The target was holo-[acyl-carrier-protein] synthase from Deinococcus deserti.

Target sequence: MIVAVGHDLIEIERIRRMLLREGPRAQKLFAPCELEYAARLSDPTPSLAARFAAKEAFQKVWPRPHGWRDVWVERERTPDGPFPFTPPVLGFTETIAEEMRERGWVAHLTLTHTKEHASAVVVLEER

Starting nanobody, numbered sequentially along the chain: EVQLVESGGGLVQAGGSLRLSCVASGISYGLYFMAWYRQPPGNERDWVATISSDGTDYADSVKGRFTVSRDNAKNTLYLQMNSLEPEDTATYYCWDLSRMIWGQGTLVTVSS

In silico complex, binder last:
């Protein structure tokens, strides 16, 4: 049963200006794994913009206040597989993960971007 | 290994000018999204100026006095600082967003 659907769309250039003008403060919005993944790319901004959109999309479905680093996008390395990384999934602090288990909720994530925009959809499902 | 090295800092009297340089080495593509920051003594780094494909932008405190520019043939970012004030005293850093690295900094001291 679908509990909620969240979506966010953001201009990549808005995120680029934020990262350039806010520097270390803007980087604190992201989990270390998000920054590490983005740093492997020649242009980290589209990836970080998509992750920002994912956090915003999750904020729209989650019923409790939480911090920017309490939810993140993660990808696992798959050196033995046909692709270097798994598809992106949401990671959570133990507080959020525990509540999800208690309610029987799972979160589904998809991300995409063009040259100009990044988008994320989060679907919260009760199993 | 990519490195950014700032230079051109020093002691200058109020009302004077300095031109800072930030030279990139070990890069395979040009300086695309760059910023200048400064860290006054005992304070956090503050944003000063940005240069990108869409142009330049400046903090209100430096508008009209400072000009950021770049020369990708030389892999160099510049900050022209005019009409310097004692409040401009800081260590100045360049920031390369594309590579997510900082320079080592250059000290600017403006005496009254």
């Amino acid at each position: 049963m679908i509990v909620a659907v969240g979506h966010d769309l953001i201009e990549i250039e808005r995120i680029r200006r934020m990262l350039l003008r806010e520097g270390p403060r803007a980087q604190k919005l992201f989990a270390p794994c998000e920054l590490e993944y983005a740093a492997r790319l020649s242009d980290p901004t589209p990836s970080l913009a998509a992750r920002f959109a994912a956090k915003e999309a999750f904020q729209k479905v989650w019923p409790r206040p939480h911090g920017w680093r309490d939810v993140w996008v993660e990808r696992e390395r798959t050196p033995d597989g046909p692709f270097p990384f798994t598809p992106p999934v949401l990671g959570f602090t133990e507080t959020i993960a525990e509540e999800m288990r208690e309610r029987g909720w799972v979160a589904h994530l998809t991300l995409t971007h063009t040259k100009e925009h990044a988008s994320a959809v989060v679907v919260l499902e009760e199993r | 290994e990519v490195q950014l090295v700032e230079s051109g800092g020093g002691l200058v009297q109020a009302g004077g000018s300095l031109r800072l340089s930030c030279v990139a080495s070990g890069i395979s593509y040009g300086l695309y999204f760059m910023a200048w920051y400064r860290q006054p003594p005992g304070n956090e780094r503050d944003w000063v100026a940005t240069i990108s494909s869409d142009g330049t932008d400046y903090a209100d405190s430096v508008k009209g006095r400072f000009t950021v520019s770049r020369d990708n043939a030389k892999n160099t970012l510049y900050l022209q600082m005019n009409s310097l004030e004692p409040e401009d005293t800081a260590t100045y850093y360049c920031w390369d967003l594309s590579r997510m690295i900082w320079g080592q900094g250059t000290l600017v001291t403006v005496s009254s």

Every structure described here, and every gain, loss or lack of change in binding, was computed rather than measured.

## Mutant 1: A35P/L97F

A35P/L97F reduced predicted binding relative to the starting design. Ala35 in CDR1 had grazed target Leu20, while Leu97 in CDR3 had rested against Leu19 and Leu20 on a target helix. The mutant could not be placed reliably on the target; proline may have distorted the backbone, or phenylalanine crowded the helix.

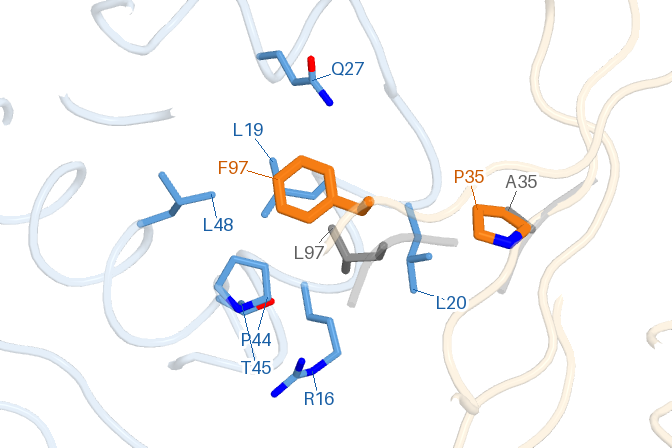
A35P/L97F laid onto the earlier pose near target Leu19 and Leu20, with old side chains gray, new ones orange and target residues blue. The close-ups each come from a single predicted structure, whose polar contacts are dashed; the discussion ignores those that don't recur across predictions.

## Mutant 2: A35F/L97Y

With A35F/L97Y, computed binding went down sharply, and the starting design was kept. Aromatic rings replaced two smaller side chains facing target Leu20. Overcrowding was plausible, although no dependable complex emerged to show it.

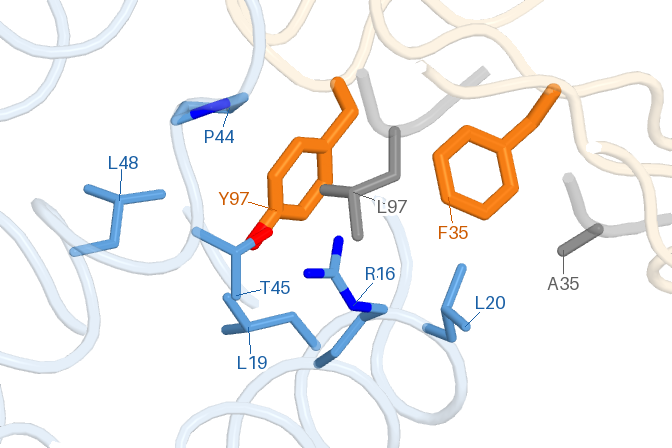
A35F/L97Y beside target Arg16, Leu19 and Leu20.

## Mutant 3: F33N/S53K

F33N/S53K improved predicted binding and became the best design so far. In CDR1, Phe33 had leaned on target Arg16, whereas the smaller Asn33 settled against target Leu20. In CDR2, Ser53 had lacked a stable partner, and Lys53 brought a positive charge near target Arg16. Since like charges normally repel, the repacking seemed the likelier benefit, but neither substitution was tested alone.

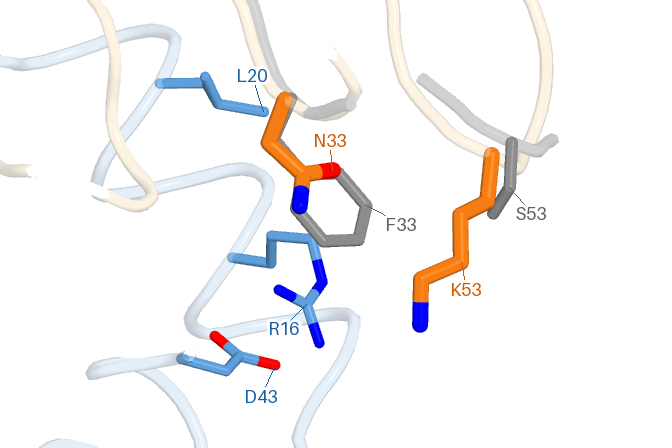
F33N/S53K with target Arg16, Leu20 and Asp43.

## Mutant 4: Y29T/L97F

Predicted binding was greatly reduced by Y29T/L97F. Tyr29 in CDR1 had hydrogen-bonded to the backbone of target Ser42, and binder Leu97 had nestled among target Arg16, Leu19 and Leu20. The mutant's placement was uncertain, but threonine may have been too short for that bond, or phenylalanine too bulky for leucine's space.

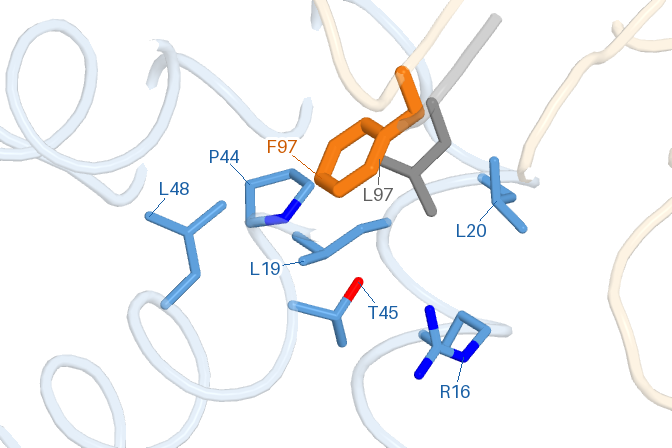
L97F among target Arg16, Leu19 and Leu20.

## Mutant 5: S52V/K53Q

The CDR2 pair S52V/K53Q lowered computed binding. Ser52 had brushed target Leu20, and Val52 made only glancing contacts with target Arg16, Arg17 and Leu20. Gln53 found no lasting partner. Binder Lys53's like-charge approach to target Arg16 disappeared, as did binder Asp54's to target Glu13, while binder Met100 gained packing against target Ala38. These seemingly helpful changes did not explain the loss.

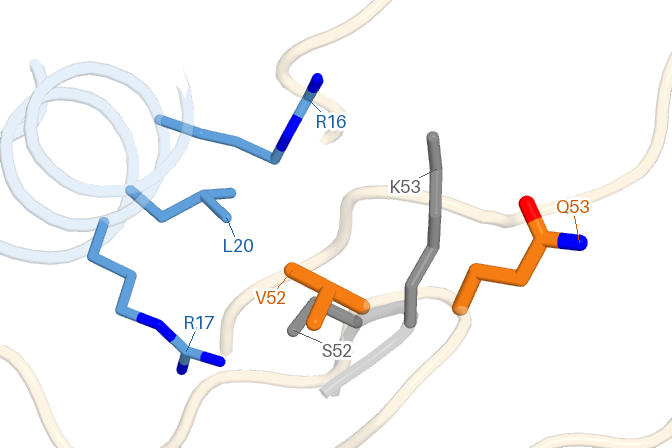
S52V/K53Q near target Arg16, Arg17 and Leu20.

## Mutant 6: A35E/L97M

Computed binding fell steeply with A35E/L97M, and the binding geometry was unresolved. Replacing binder Ala35 with glutamate may have pushed a charge against the nonpolar target Leu20. Methionine kept binder position 97 hydrophobic, but lacked the branched shape that had fitted against target Arg16, Leu19 and Leu20.

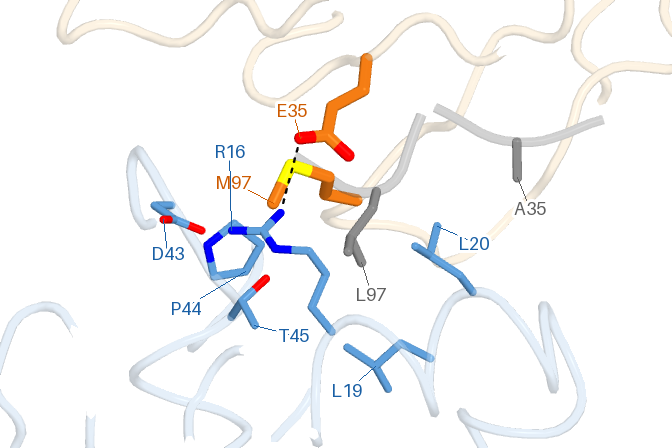
A35E/L97M alongside target Arg16, Leu19 and Leu20.

## Mutant 7: S52T/D57E

With S52T/D57E in CDR2, computed binding went up, and both substitutions were carried forward. Thr52 skimmed target Leu20 just as serine had. Binder Asp57 had formed a salt bridge with target Arg21; Glu57 instead bridged to target Arg17 and packed against it. Glutamate's extra methylene probably helped it reach this partner, although a contribution from Thr52 could not be excluded.

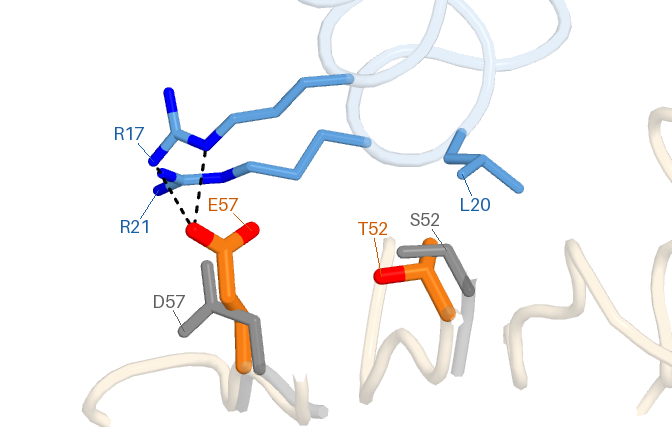
S52T/D57E with target Arg17, Leu20 and Arg21.

## Mutant 8: D54L/L97Q

D54L/L97Q strongly reduced predicted binding and gave no trustworthy complex. Removing Asp54 from CDR2 might have relieved repulsion from target Glu13. Glutamine at binder position 97, however, put a polar amide where leucine had met target Leu19 and Leu20, possibly costing more than any such relief.

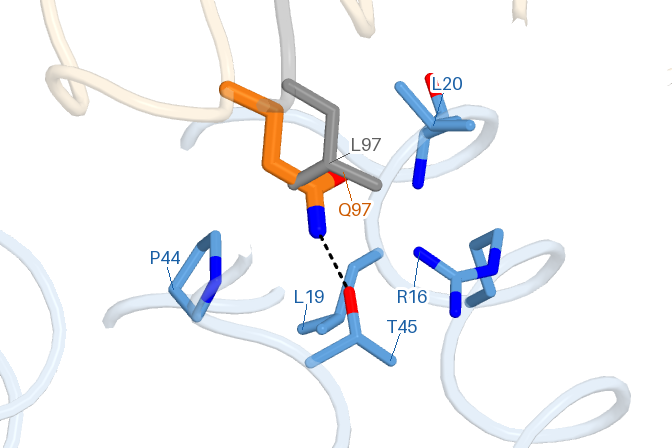
L97Q near target Arg16, Leu19 and Leu20.

## Mutant 9: Y29N/S98N

Y29N/S98N greatly improved predicted binding, making this the best design so far. By this stage binder Tyr29 only grazed target Ser42, and Asn29 had no persistent contact. In CDR3, Ser98 had lightly touched target Leu41, Ser42 and Pro44, whereas Asn98 hydrogen-bonded to the Ser42 backbone and packed against Pro44. An amide anchoring this target loop offered a likely explanation, though the two substitutions were not separated.

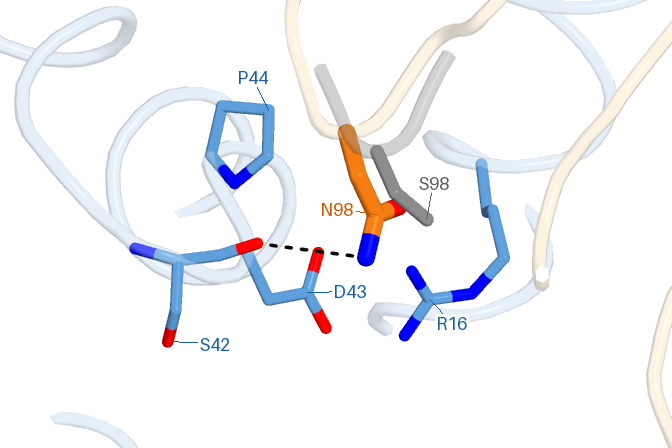
S98N beside target Ser42, Asp43 and Pro44.

## Mutant 10: M34L/N98E

After M34L/N98E, computed binding dropped far below that of the best design so far. Leu34 in CDR1 brushed target Leu20 much as methionine had. Binder Glu98 kept only faint contacts with target Leu41, Ser42 and Pro44, losing asparagine's hydrogen bond and packing. Binder Asn33 also stopped packing against target Leu20, so either region could have contributed.

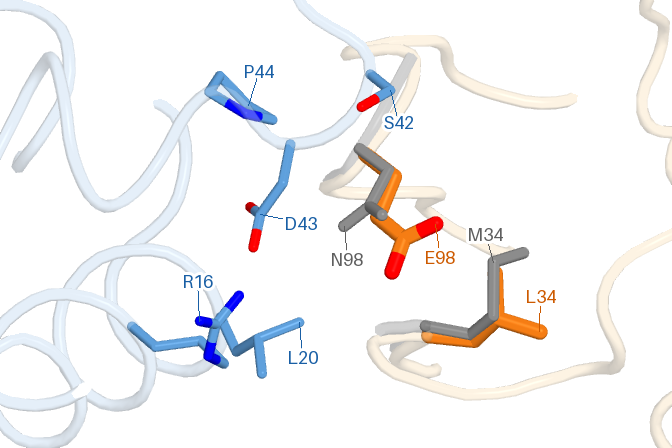
M34L/N98E with target Leu20, Ser42 and Pro44.

## Mutant 11: M34W/L97N

M34W/L97N caused a large fall in predicted binding, with no reliable arrangement of the two proteins. Binder Met34 had made only slight contact with target Leu20, and tryptophan may have been hard to accommodate. Binder Asn97 offered less nonpolar surface than leucine for target Leu19 and Leu20.

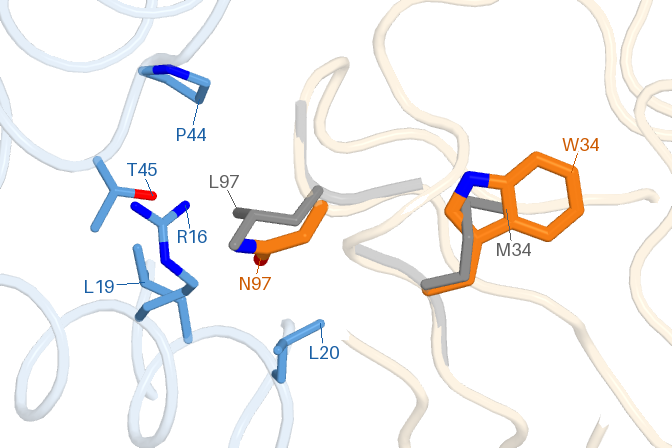
M34W/L97N near target Arg16, Leu19 and Leu20.

## Mutant 12: E57F/N98D

For E57F/N98D, predicted binding was much reduced. Binder Glu57 had paired with target Arg17 and lain against target Arg21, but the uncharged Phe57 held neither. Binder Asp98 traded asparagine's contacts with target Ser42 and Pro44 for a position near the negatively charged target Asp43. Although similar in size to asparagine, aspartate probably introduced repulsion.

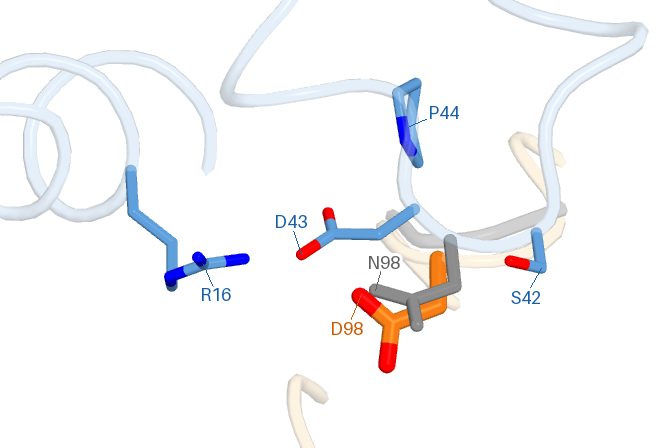
N98D alongside target Ser42, Asp43 and Pro44.

## Mutant 13: E57Y/N98Q

Computed binding went down substantially with E57Y/N98Q, leaving the mutant's placement uncertain. Tyrosine removed the charge that had paired with target Arg17. Glutamine preserved the amide at binder position 98, but its extra length may have misaligned that group with the backbone of target Ser42.

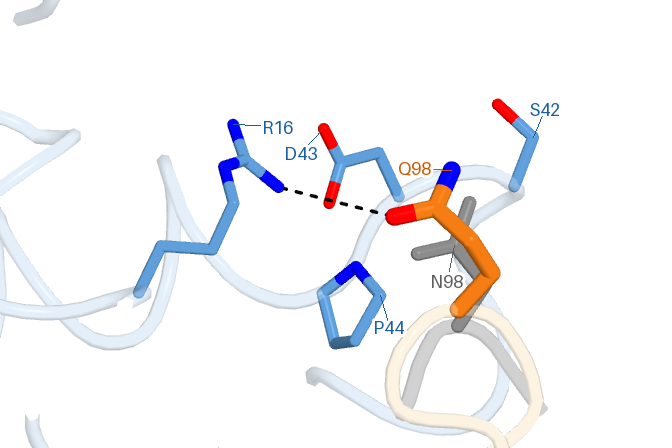
N98Q with target Ser42, Asp43 and Pro44.

## Mutant 14: N33F/E57D

N33F/E57D restored two starting residues and sharply reduced predicted binding. Binder Asn33 had by now packed against both target Arg16 and Leu20, while Phe33 kept only Arg16. Binder Asp57 shifted the salt bridge from target Arg17 back to Arg21. Elsewhere, framework Tyr37 gained packing against target Arg21, binder Asp54 no longer approached target Glu13, and binder Met100 lost its packing against target Pro44. The result supported keeping Asn33 and Glu57 without showing which mattered more.

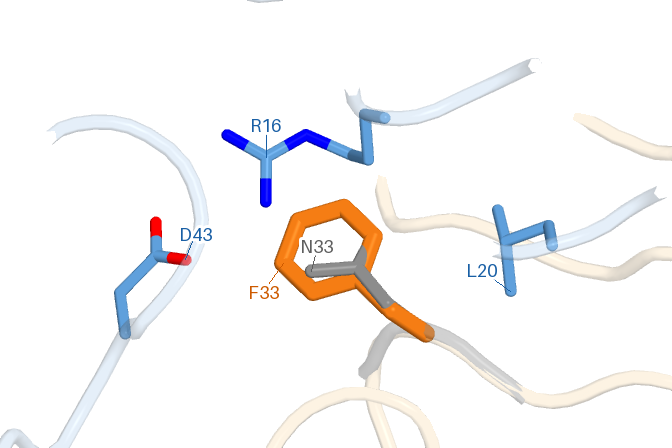
N33F near target Arg16, Leu20 and Asp43.

## Mutant 15: D54E/W95F

D54E/W95F left predicted binding essentially unchanged and was not carried forward. Binder Asp54 had sat close to the like-charged target Glu13, which Glu54 merely brushed. In CDR3, Trp95 had pressed against target Leu20, whereas the smaller Phe95 only skimmed target Leu19, Leu20 and Gln27. Less repulsion may have offset looser packing, or both effects may have been small.

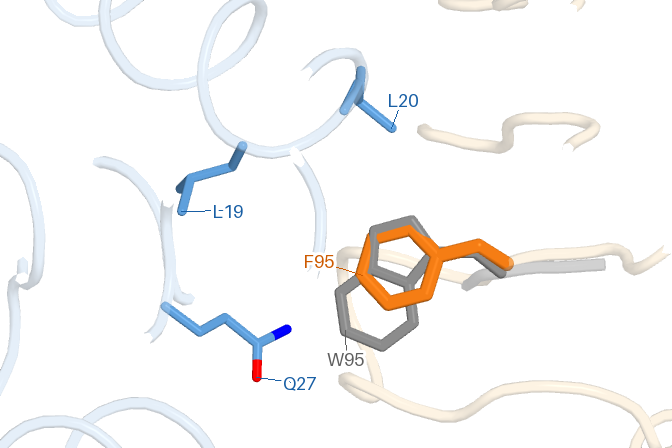
W95F beside target Leu19, Leu20 and Gln27.

## Mutant 16: L97F/N98Q

The adjacent substitutions L97F/N98Q sent computed binding far down, and no convincing complex was obtained. They may have disturbed two CDR3 attachments at once: leucine's fit against target Arg16, Leu19 and Leu20, and asparagine's hold on target Ser42 and Pro44.

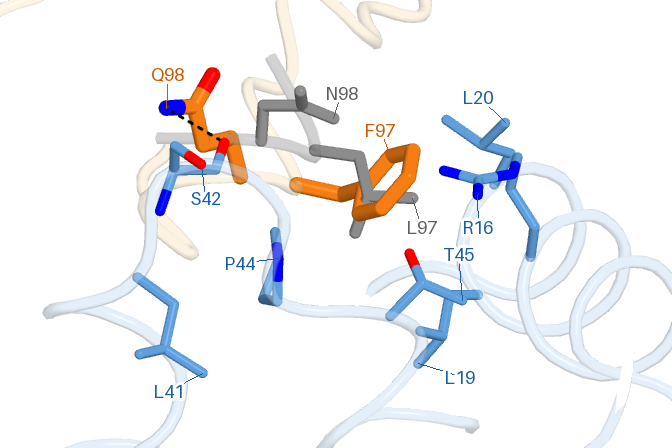
L97F/N98Q with target Leu19, Leu20, Ser42 and Pro44.

## Mutant 17: E57Q/L97E

With E57Q/L97E, predicted binding was severely reduced. Binder Gln57 lacked the charge for a salt bridge to target Arg17, while binder Glu97 put a carboxylate at a position that had faced target Leu19 and Leu20. Either could have been costly, but the modelled complex was too uncertain to interpret.

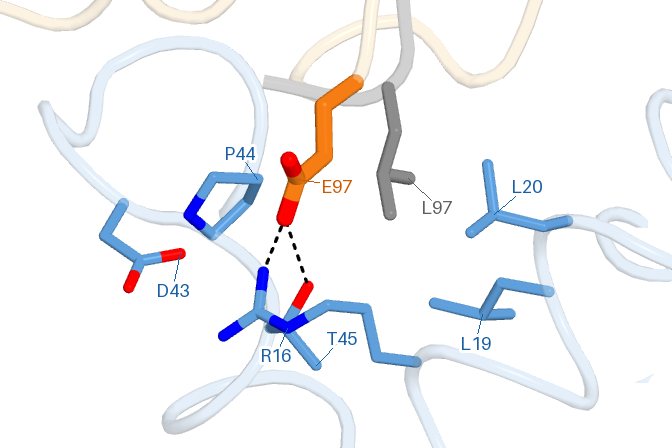
L97E near target Arg16, Leu19 and Leu20.

## What the predictions favored

The best design overall was mutant 9, carrying Y29N/F33N/S52T/S53K/D57E/S98N. Its interface was modelled with confidence, and its predicted binding was far better than that of the starting nanobody.

Final sequence: EVQLVESGGGLVQAGGSLRLSCVASGISNGLYNMAWYRQPPGNERDWVATITKDGTEYADSVKGRFTVSRDNAKNTLYLQMNSLEPEDTATYYCWDLNRMIWGQGTLVTVSS

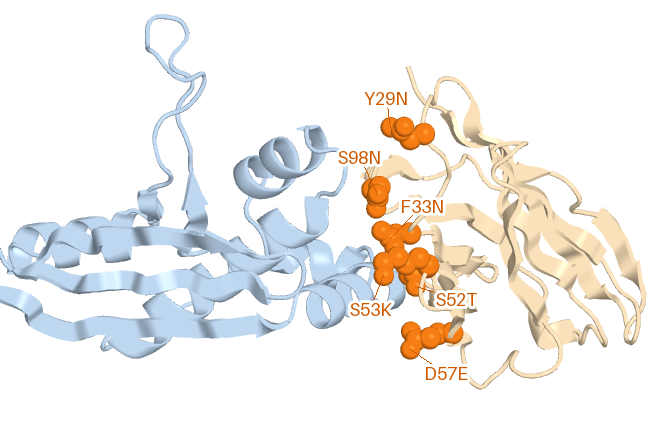
The final complex, with the target pale blue, the binder pale orange and side chains that differ from the start as orange spheres.

The predictions favored a binder that enclosed target Leu20 with Asn33, Thr50, Trp95 and Leu97. The framework took part too: Tyr37 hydrogen-bonded to the backbone of target Leu20, Arg21 and Gly23, while Trp47 and Trp102 lay against target Arg21 and Pro24, respectively.

Around this core, reach and chemistry both appeared to matter. The preferred binder residues were glutamate at 57 for a salt bridge to target Arg17, a short neutral amide at 98 for target Ser42 and Pro44, and the hydrophobic Met100 against target Ala38, Ala39 and Pro44.

The predictions argued against removing the charge at binder position 57, or placing an acid or a longer amide at 98. They also consistently favored keeping Leu97: every mutant that replaced it, whether with an aromatic, polar or charged residue or with methionine, lost predicted binding and a well-defined complex. Because substitutions always came in pairs, these preferences for individual positions remained inferences.